User: The target is a PAS domain-containing protein from Pelagibius, possibly just one domain of it: MQFLNQLGEPLLVELYQYWLARCDGRRAPARADIDPIDIPKLLPYVTLTEVLGDGARFRYRLAGTKVEERFGCSLTNCFVEDLMQGAYLTYVQDLYKKLLASFAPLYSESSFGLDRTPTFRAKRLMLPLSDNQQSANMVLSGMLYVPADPNDRSTVLRSLDRFNPPGRGAL

The starting design is a 74-residue minibinder: QIKIKFKKAKKLIKKYLKKAKKVLKKGKKGSKKGKKEFKKEKRLKKLDKYLDKFDPDDDEDFETFIYMFKWVLL

In silico complex, binder last:
């Protein structure tokens, strides 16, 4: 939690805190525990992704306007592999697989763009949702896109697992 | 006009509330289908009330409503 506060991204902190409050002692809330009317200001930055085939495919069910502007199209009911290609697709698929494997929140940053020159940096908080409390069947994500700094090609990957928190040798 | 969009949104909510009420009247209370429709009706009523807080002249408020509405119907 302290890590997200240090990023200076209050929208992502608010989303995490809302998700945490809905856990009610469980590792993750069910989808039905998340009420969009509780988080109206966050919704432009939020996606809801369905996990299909035990993690074989991922499909956007809902996406906020700020996310859809990045892609220039509606993401509703589109599969990840139909919206992305190449290294970007591989990167995003790996994030989903890592979230499923850990069954815990995952934060990431990386720079992306056209023509091998990054044009944006994505700050992504991914939060599992589970109807059975054994595996995630949906992923609630908050997305912030900022202009890429051509001098900053760093990547960030942080697990926010409360029950196995990051320490020495963590992700 | 944005006011027309919000009037259409109110009518759409009432349409889905009528559908949910019909299912609840004809269905067995406590059934899986009945419990699902009861949750949907409850959420639609909450959304209808929340719609009164939106500025009818604000396109961003309308986009937020549409997102909420789609989510409730999942």
């Amino acid at each position: 939690m302290q890590f997200l506060n240090q990023l200076g991204e209050p929208l992502l902190v608010e989303l995490y805190q809302y998700w945490l409050a809905r856990c009610d002692g469980r590792r993750a809330p069910a989808r039905a525990d998340i009420d969009p009317i509780d988080i109206p200001k966050l919704l432009p930055y939020v996606t809801l992704t369905e996990v299909l085939g035990d993690g074989a495919r991922f499909r956007y069910r809902l996406a906020g306007t700020k996310v859809e502007e990045r892609f220039g199209c509606s993401l509703t009911n589109c599969f990840v592999e139909d919206l992305m290609q190449g290294a970007y697709l591989t990167y995003v698929q790996d994030l989903y697989k890592k979230l499923l494997a850990s069954f815990a929140p995952l934060y990431s940053e990386s720079s992306f763009g056209l023509d091998r020159t990054p044009t944006f940096r994505a700050k992504r908080l991914m939060l599992p949702l589970s109807d059975n409390q054994q595996s995630a069947n949906m992923v609630l994500s908050g997305m912030l896109y900022v202009p890429a700094d051509p001098n900053d090609r760093s990547t960030v990957l942080r697990s926010l697992d409360r029950f196995n928190p990051p320490g020495r040798g963590a992700l | 006009q944005i006011k027309i969009k919000f009037k259409k949104a109110k009518k759409l909510i009432k349409k889905y509330l009528k559908k949910a009420k019909k299912v609840l009247k004809k269905g067995k209370k406590g059934s899986k289908k009945g419990k699902k429709e009861f949750k949907k009706e409850k959420r639609l009523k909450k959304l209808d009330k929340y719609l009164d807080k939106f500025d009818p002249d604000d396109d961003e408020d309308f986009e937020t409503f549409i997102y909420m509405f789609k989510w409730v119907l999942l």

Where do they meet?

Reply: The binder's second and third helices cover a largely hydrophobic patch that includes target I34, P36, I37, P40, L43, L48 and L62, with acidic D35 and D38 alongside. All structures and outcomes here are computed rather than measured, so even plausible binding effects remain predictions.

User: The first trial swaps binder M to Q at position 68 and L to V at position 74. M68 touches target P36, I37, P40 and L43, and L74 touches target R31, R61 and L62. What happens?

Reply: The design scores far below the start, with no reliable bound arrangement. A polar amide probably suits that hydrophobic patch poorly, though either swap could be responsible.

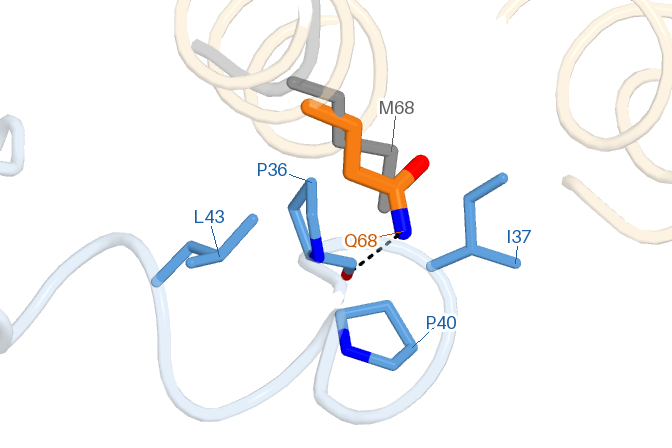
M to Q at binder position 68 near target P36, I37, P40 and L43, with the old side chain gray, the new one orange and target residues blue. The close-ups each come from a single predicted structure, whose polar contacts are dashed; the text follows the consensus of the predictions, so the two can differ.

User: What about K to R at position 46, Y to H at position 50 and L to Y at position 74? Binder K46 forms salt bridges with target D35 and D38 and touches I37, while binder Y50 rests on target I37 and P40.

Reply: Predicted affinity falls sharply, and again the placement is uncertain. Histidine may cover the patch less well, or tyrosine may crowd the binder's tip.

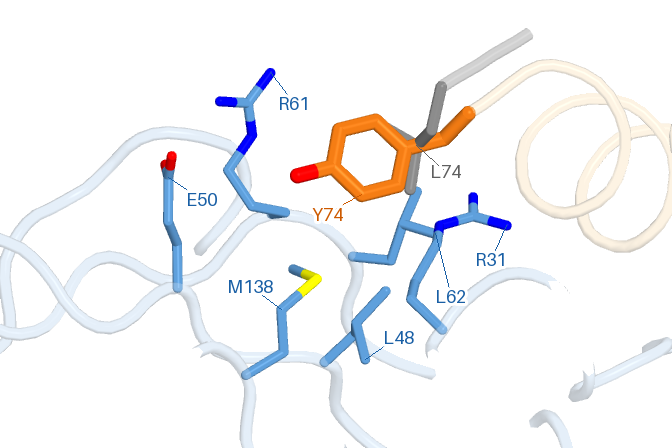
L to Y at binder position 74, near target R31, R61 and L62.

User: Next come E to F at position 63, Y to F at position 67 and L to A at position 74. Binder E63 touches target T65. Binder Y67 lies against target L43, L62, A63 and G64 and hydrogen-bonds to the target's V46 backbone.

Reply: This ranks lower. Both phenylalanines keep the packing, but the hydrogen bond disappears and binder A74 only grazes target R31 and R61. Either loss could matter.

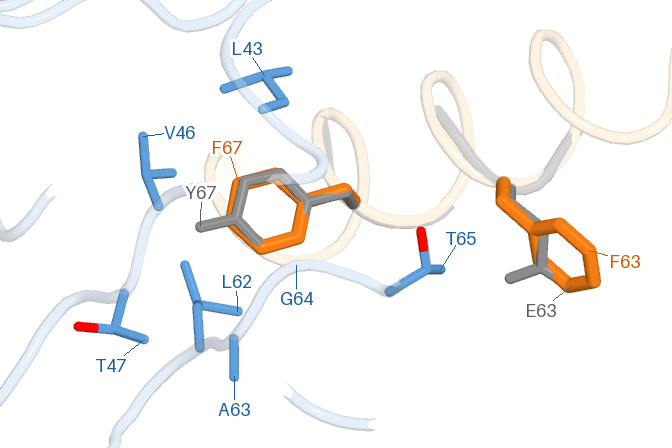
Y to F at binder position 67 and E to F at position 63, near target V46, L62 and T65.

User: And M to A at position 68 with W to F at position 71? Binder W71 contacts target I34, P36, L43, L48 and L62.

Reply: The pair scores below the start. The alanine reaches only target P36, and the phenylalanine loses target L43, so the smaller side chains likely leave the patch underfilled.

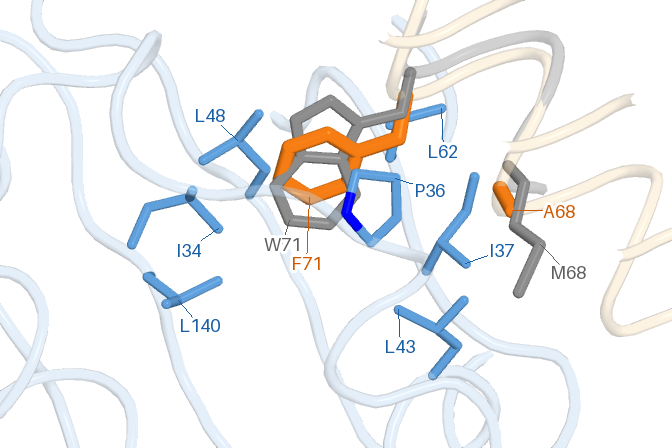
W to F at binder position 71 and M to A at position 68, near target P36, I37 and L43.

User: What does Y to D at position 67 do alone, replacing that packed, hydrogen-bonded ring?

Reply: Predicted affinity falls. Aspartate hydrogen-bonds to target T65 but gives up target V46, L62 and A63. New polar contacts apparently cannot offset putting a charge beside hydrophobic residues.

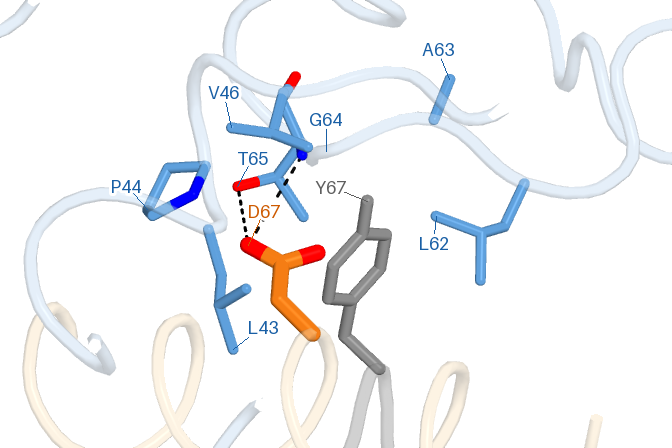
Y to D at binder position 67, near target V46, L62 and T65.

User: How about K to R at position 39, where the lysine has no lasting target contact?

Reply: It ranks higher and becomes the parent sequence, the base for further swaps. Binder R39 packs against target A32, which may outweigh sitting near the like charge of target R31.

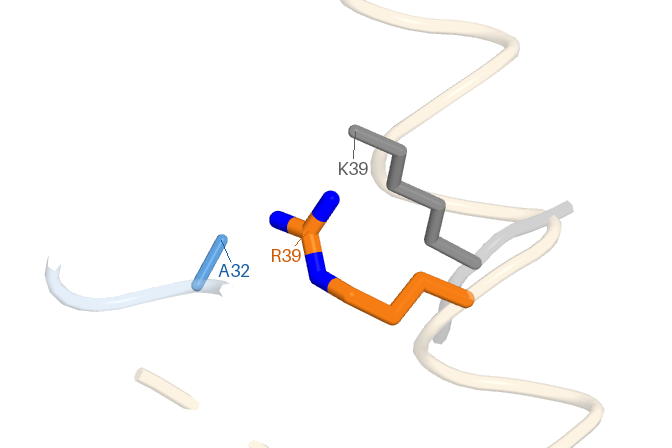
K to R at binder position 39, near target A32.

User: And K to R at position 46 alone, where the lysine pairs with target D35 and D38?

Reply: Predicted affinity is about unchanged, so the parent sequence stays. Arginine keeps both salt bridges and the contact with target I37, suggesting either positive side chain serves.

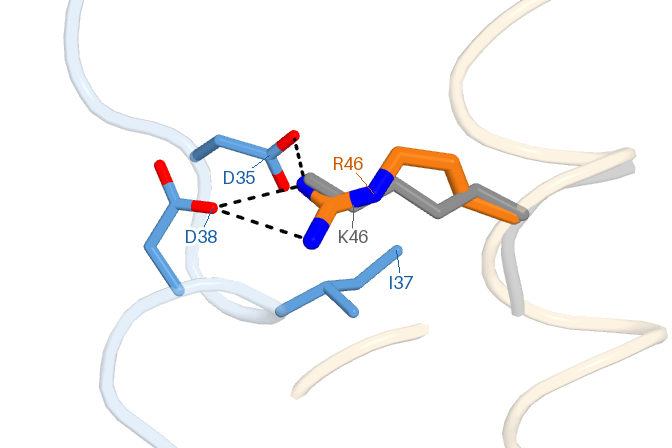
K to R at binder position 46, near target D35, I37 and D38.

User: Now take R to V at position 43. Binder R43 hydrogen-bonds to the target's A32 backbone and forms a salt bridge with target D35.

Reply: That scores far below the parent sequence. Valine hardly reaches target D35, and binder K46 loses its bridge to target D38. The arginine's length and charge probably anchor this helix.

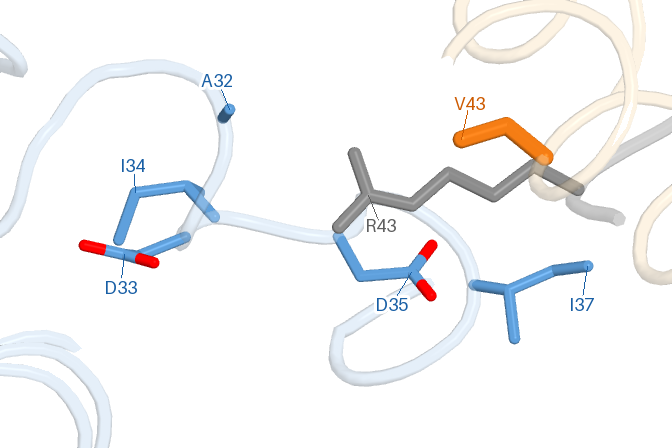
R to V at binder position 43, near target A32 and D35.

User: What about R to E at position 43, replacing the same arginine, with Y to F at position 50, over target I37 and P40?

Reply: The design ranks lower. Phenylalanine keeps both contacts, while glutamate makes no stable ones, pointing to the lost arginine. The contacts don't explain why the drop is smaller than with valine.

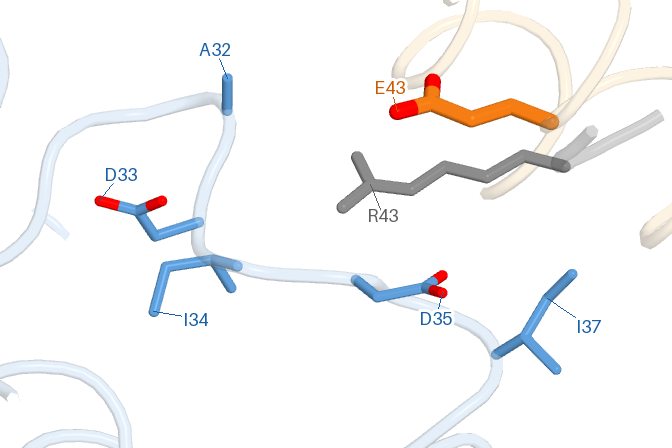
R to E at binder position 43, near target A32 and D35.

User: And R to T at position 43 with E to R at position 63, the neighbor of target T65?

Reply: Predicted affinity falls steeply. Binder R63 still touches target T65, but the threonine only brushes target D35 and I37. The missing salt bridge and hydrogen bond are again the likely cause.

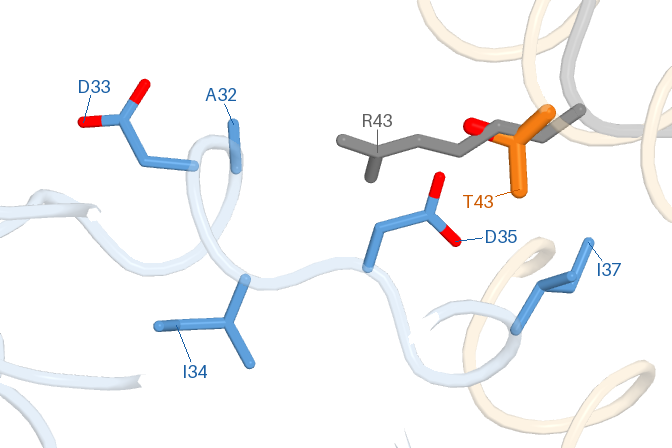
R to T at binder position 43, near target A32, D35 and I37.

User: Binder K70 leans on target L62. What does K to R at position 70 do?

Reply: It scores level with the parent sequence and is not kept. Arginine makes the same contact, presumably through its similar hydrocarbon stem.

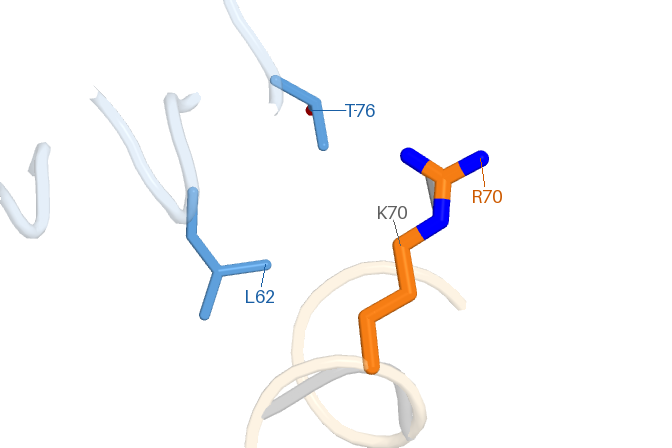
K to R at binder position 70, near target L62 and T76.

User: Next are E to Q at position 63, beside target T65, and T to I at position 64, which touches target P40.

Reply: Predicted affinity rises, and both swaps enter the parent sequence. Glutamine keeps target T65, while isoleucine spans target P40 and P44. The extra hydrophobic contact may help, although removing a negative charge could too.

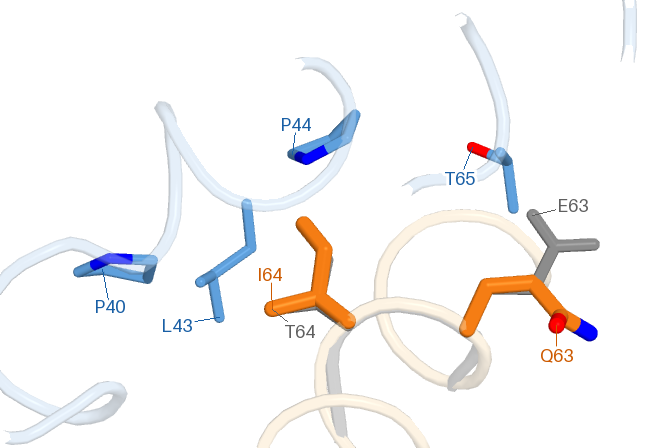
T to I at binder position 64 and E to Q at position 63, near target P40, P44 and T65.

User: What about R to T at position 39 and I to L at position 64, which touch target A32 and those two prolines, respectively?

Reply: This ranks lower than the parent sequence. Threonine scarcely meets target A32, leucine trades target P44 for L43, and binder M68 loses target P36. A poorer fit at either position is plausible.

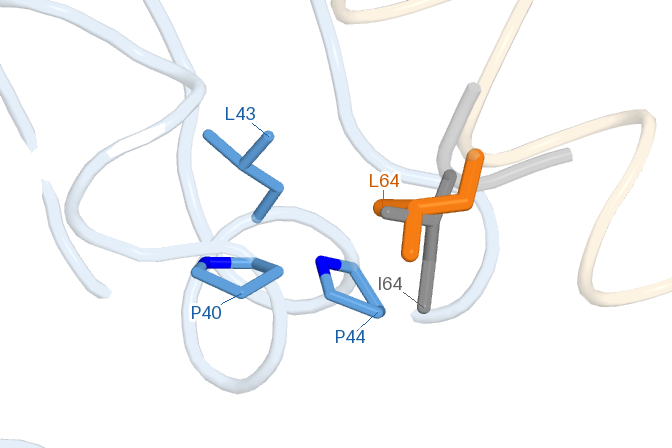
I to L at binder position 64, near target P40, L43 and P44.

User: Consider A to L at position 20, K to R at position 46 and V to I at position 72. Binder A20 has no regular target contact, K46 bridges the two target aspartates, and V72 skims target P36 and I37.

Reply: The trio scores above the parent sequence and is carried forward. Binder I72 packs against target I37, R46 keeps the bridges, and L20 still makes no lasting contact. Since the arginine swap alone is neutral, the gain may come from the isoleucine or from leucine's effect within the binder.

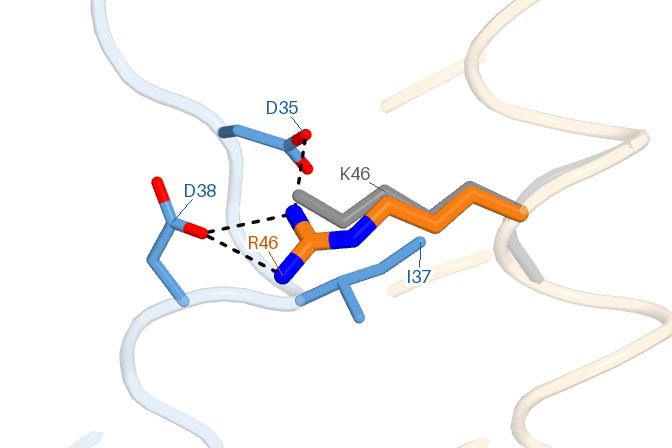
K to R at binder position 46, near target D35, I37 and D38.

User: And E to L at position 60 with Y to T at position 67? Binder E60 grazes target P44 and K66, and Y67 has its original contacts.

Reply: The ranking hardly moves, and neither swap is kept. Threonine holds only target L43 and L62, without the hydrogen bond. Binder L60 packs on target P44, perhaps compensating.

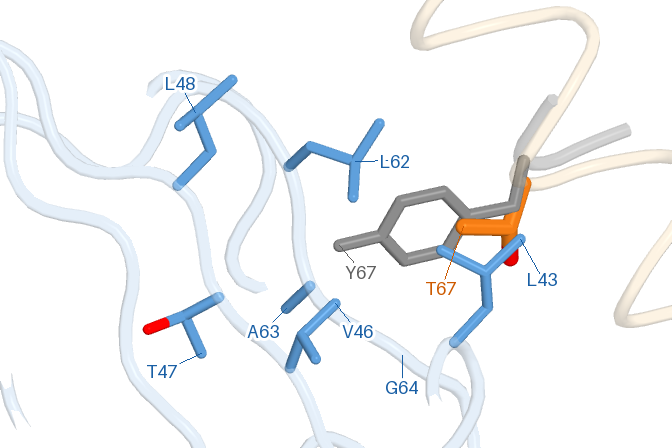
Y to T at binder position 67, near target L43, V46 and L62.

User: What about I to M at position 13, K to E at position 70 and W to F at position 71? Binder I13 has no steady target contact, K70 touches target L62, and W71 sits in the hydrophobic patch.

Reply: Predicted affinity holds about even, so the parent sequence stands. Methionine stays off the interface, glutamate keeps target L62, and phenylalanine loses only target L43, while binder I72 gains target P36. This hints that the earlier drop involving phenylalanine here owes more to losing binder M68.

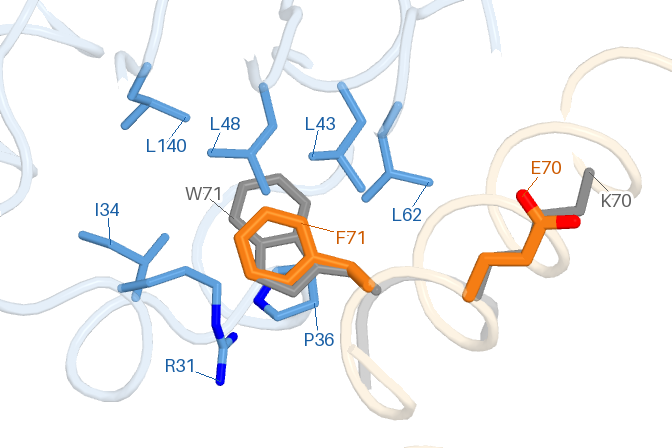
W to F at binder position 71 and K to E at position 70, near target L43, L48 and L62.

User: Which design comes out best overall?

Reply: The one carrying binder L20, R39, R46, Q63, I64 and I72. It ranks far higher than the start, with a confidently predicted interface: QIKIKFKKAKKLIKKYLKKLKKVLKKGKKGSKKGKKEFRKEKRLKRLDKYLDKFDPDDDEDFQIFIYMFKWILL

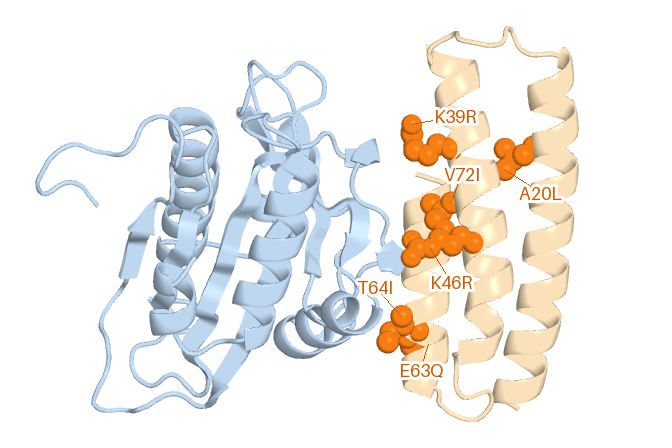
The final complex, with the target pale blue, the binder pale orange and side chains differing from the start as orange spheres.

User: So what does this target want from a binder?

Reply: The predictions favor positive charge facing target D35 and D38: arginine at binder position 43, and lysine or arginine at 46. Arginine also suits position 39, against target A32.

Over the hydrophobic patch, they favor binder M68 and an aromatic at 71, flanked by L47, Y50, I64 and I72. Tyrosine at 67 supplies both packing and a backbone hydrogen bond, though threonine is tolerated alongside binder L60. Position 70 appears indifferent to charge.

They disfavor replacing binder R43 or putting aspartate at 67. Small or polar residues at 68 and replacements for binder L74 also look risky, though those swaps appear only in combination with others.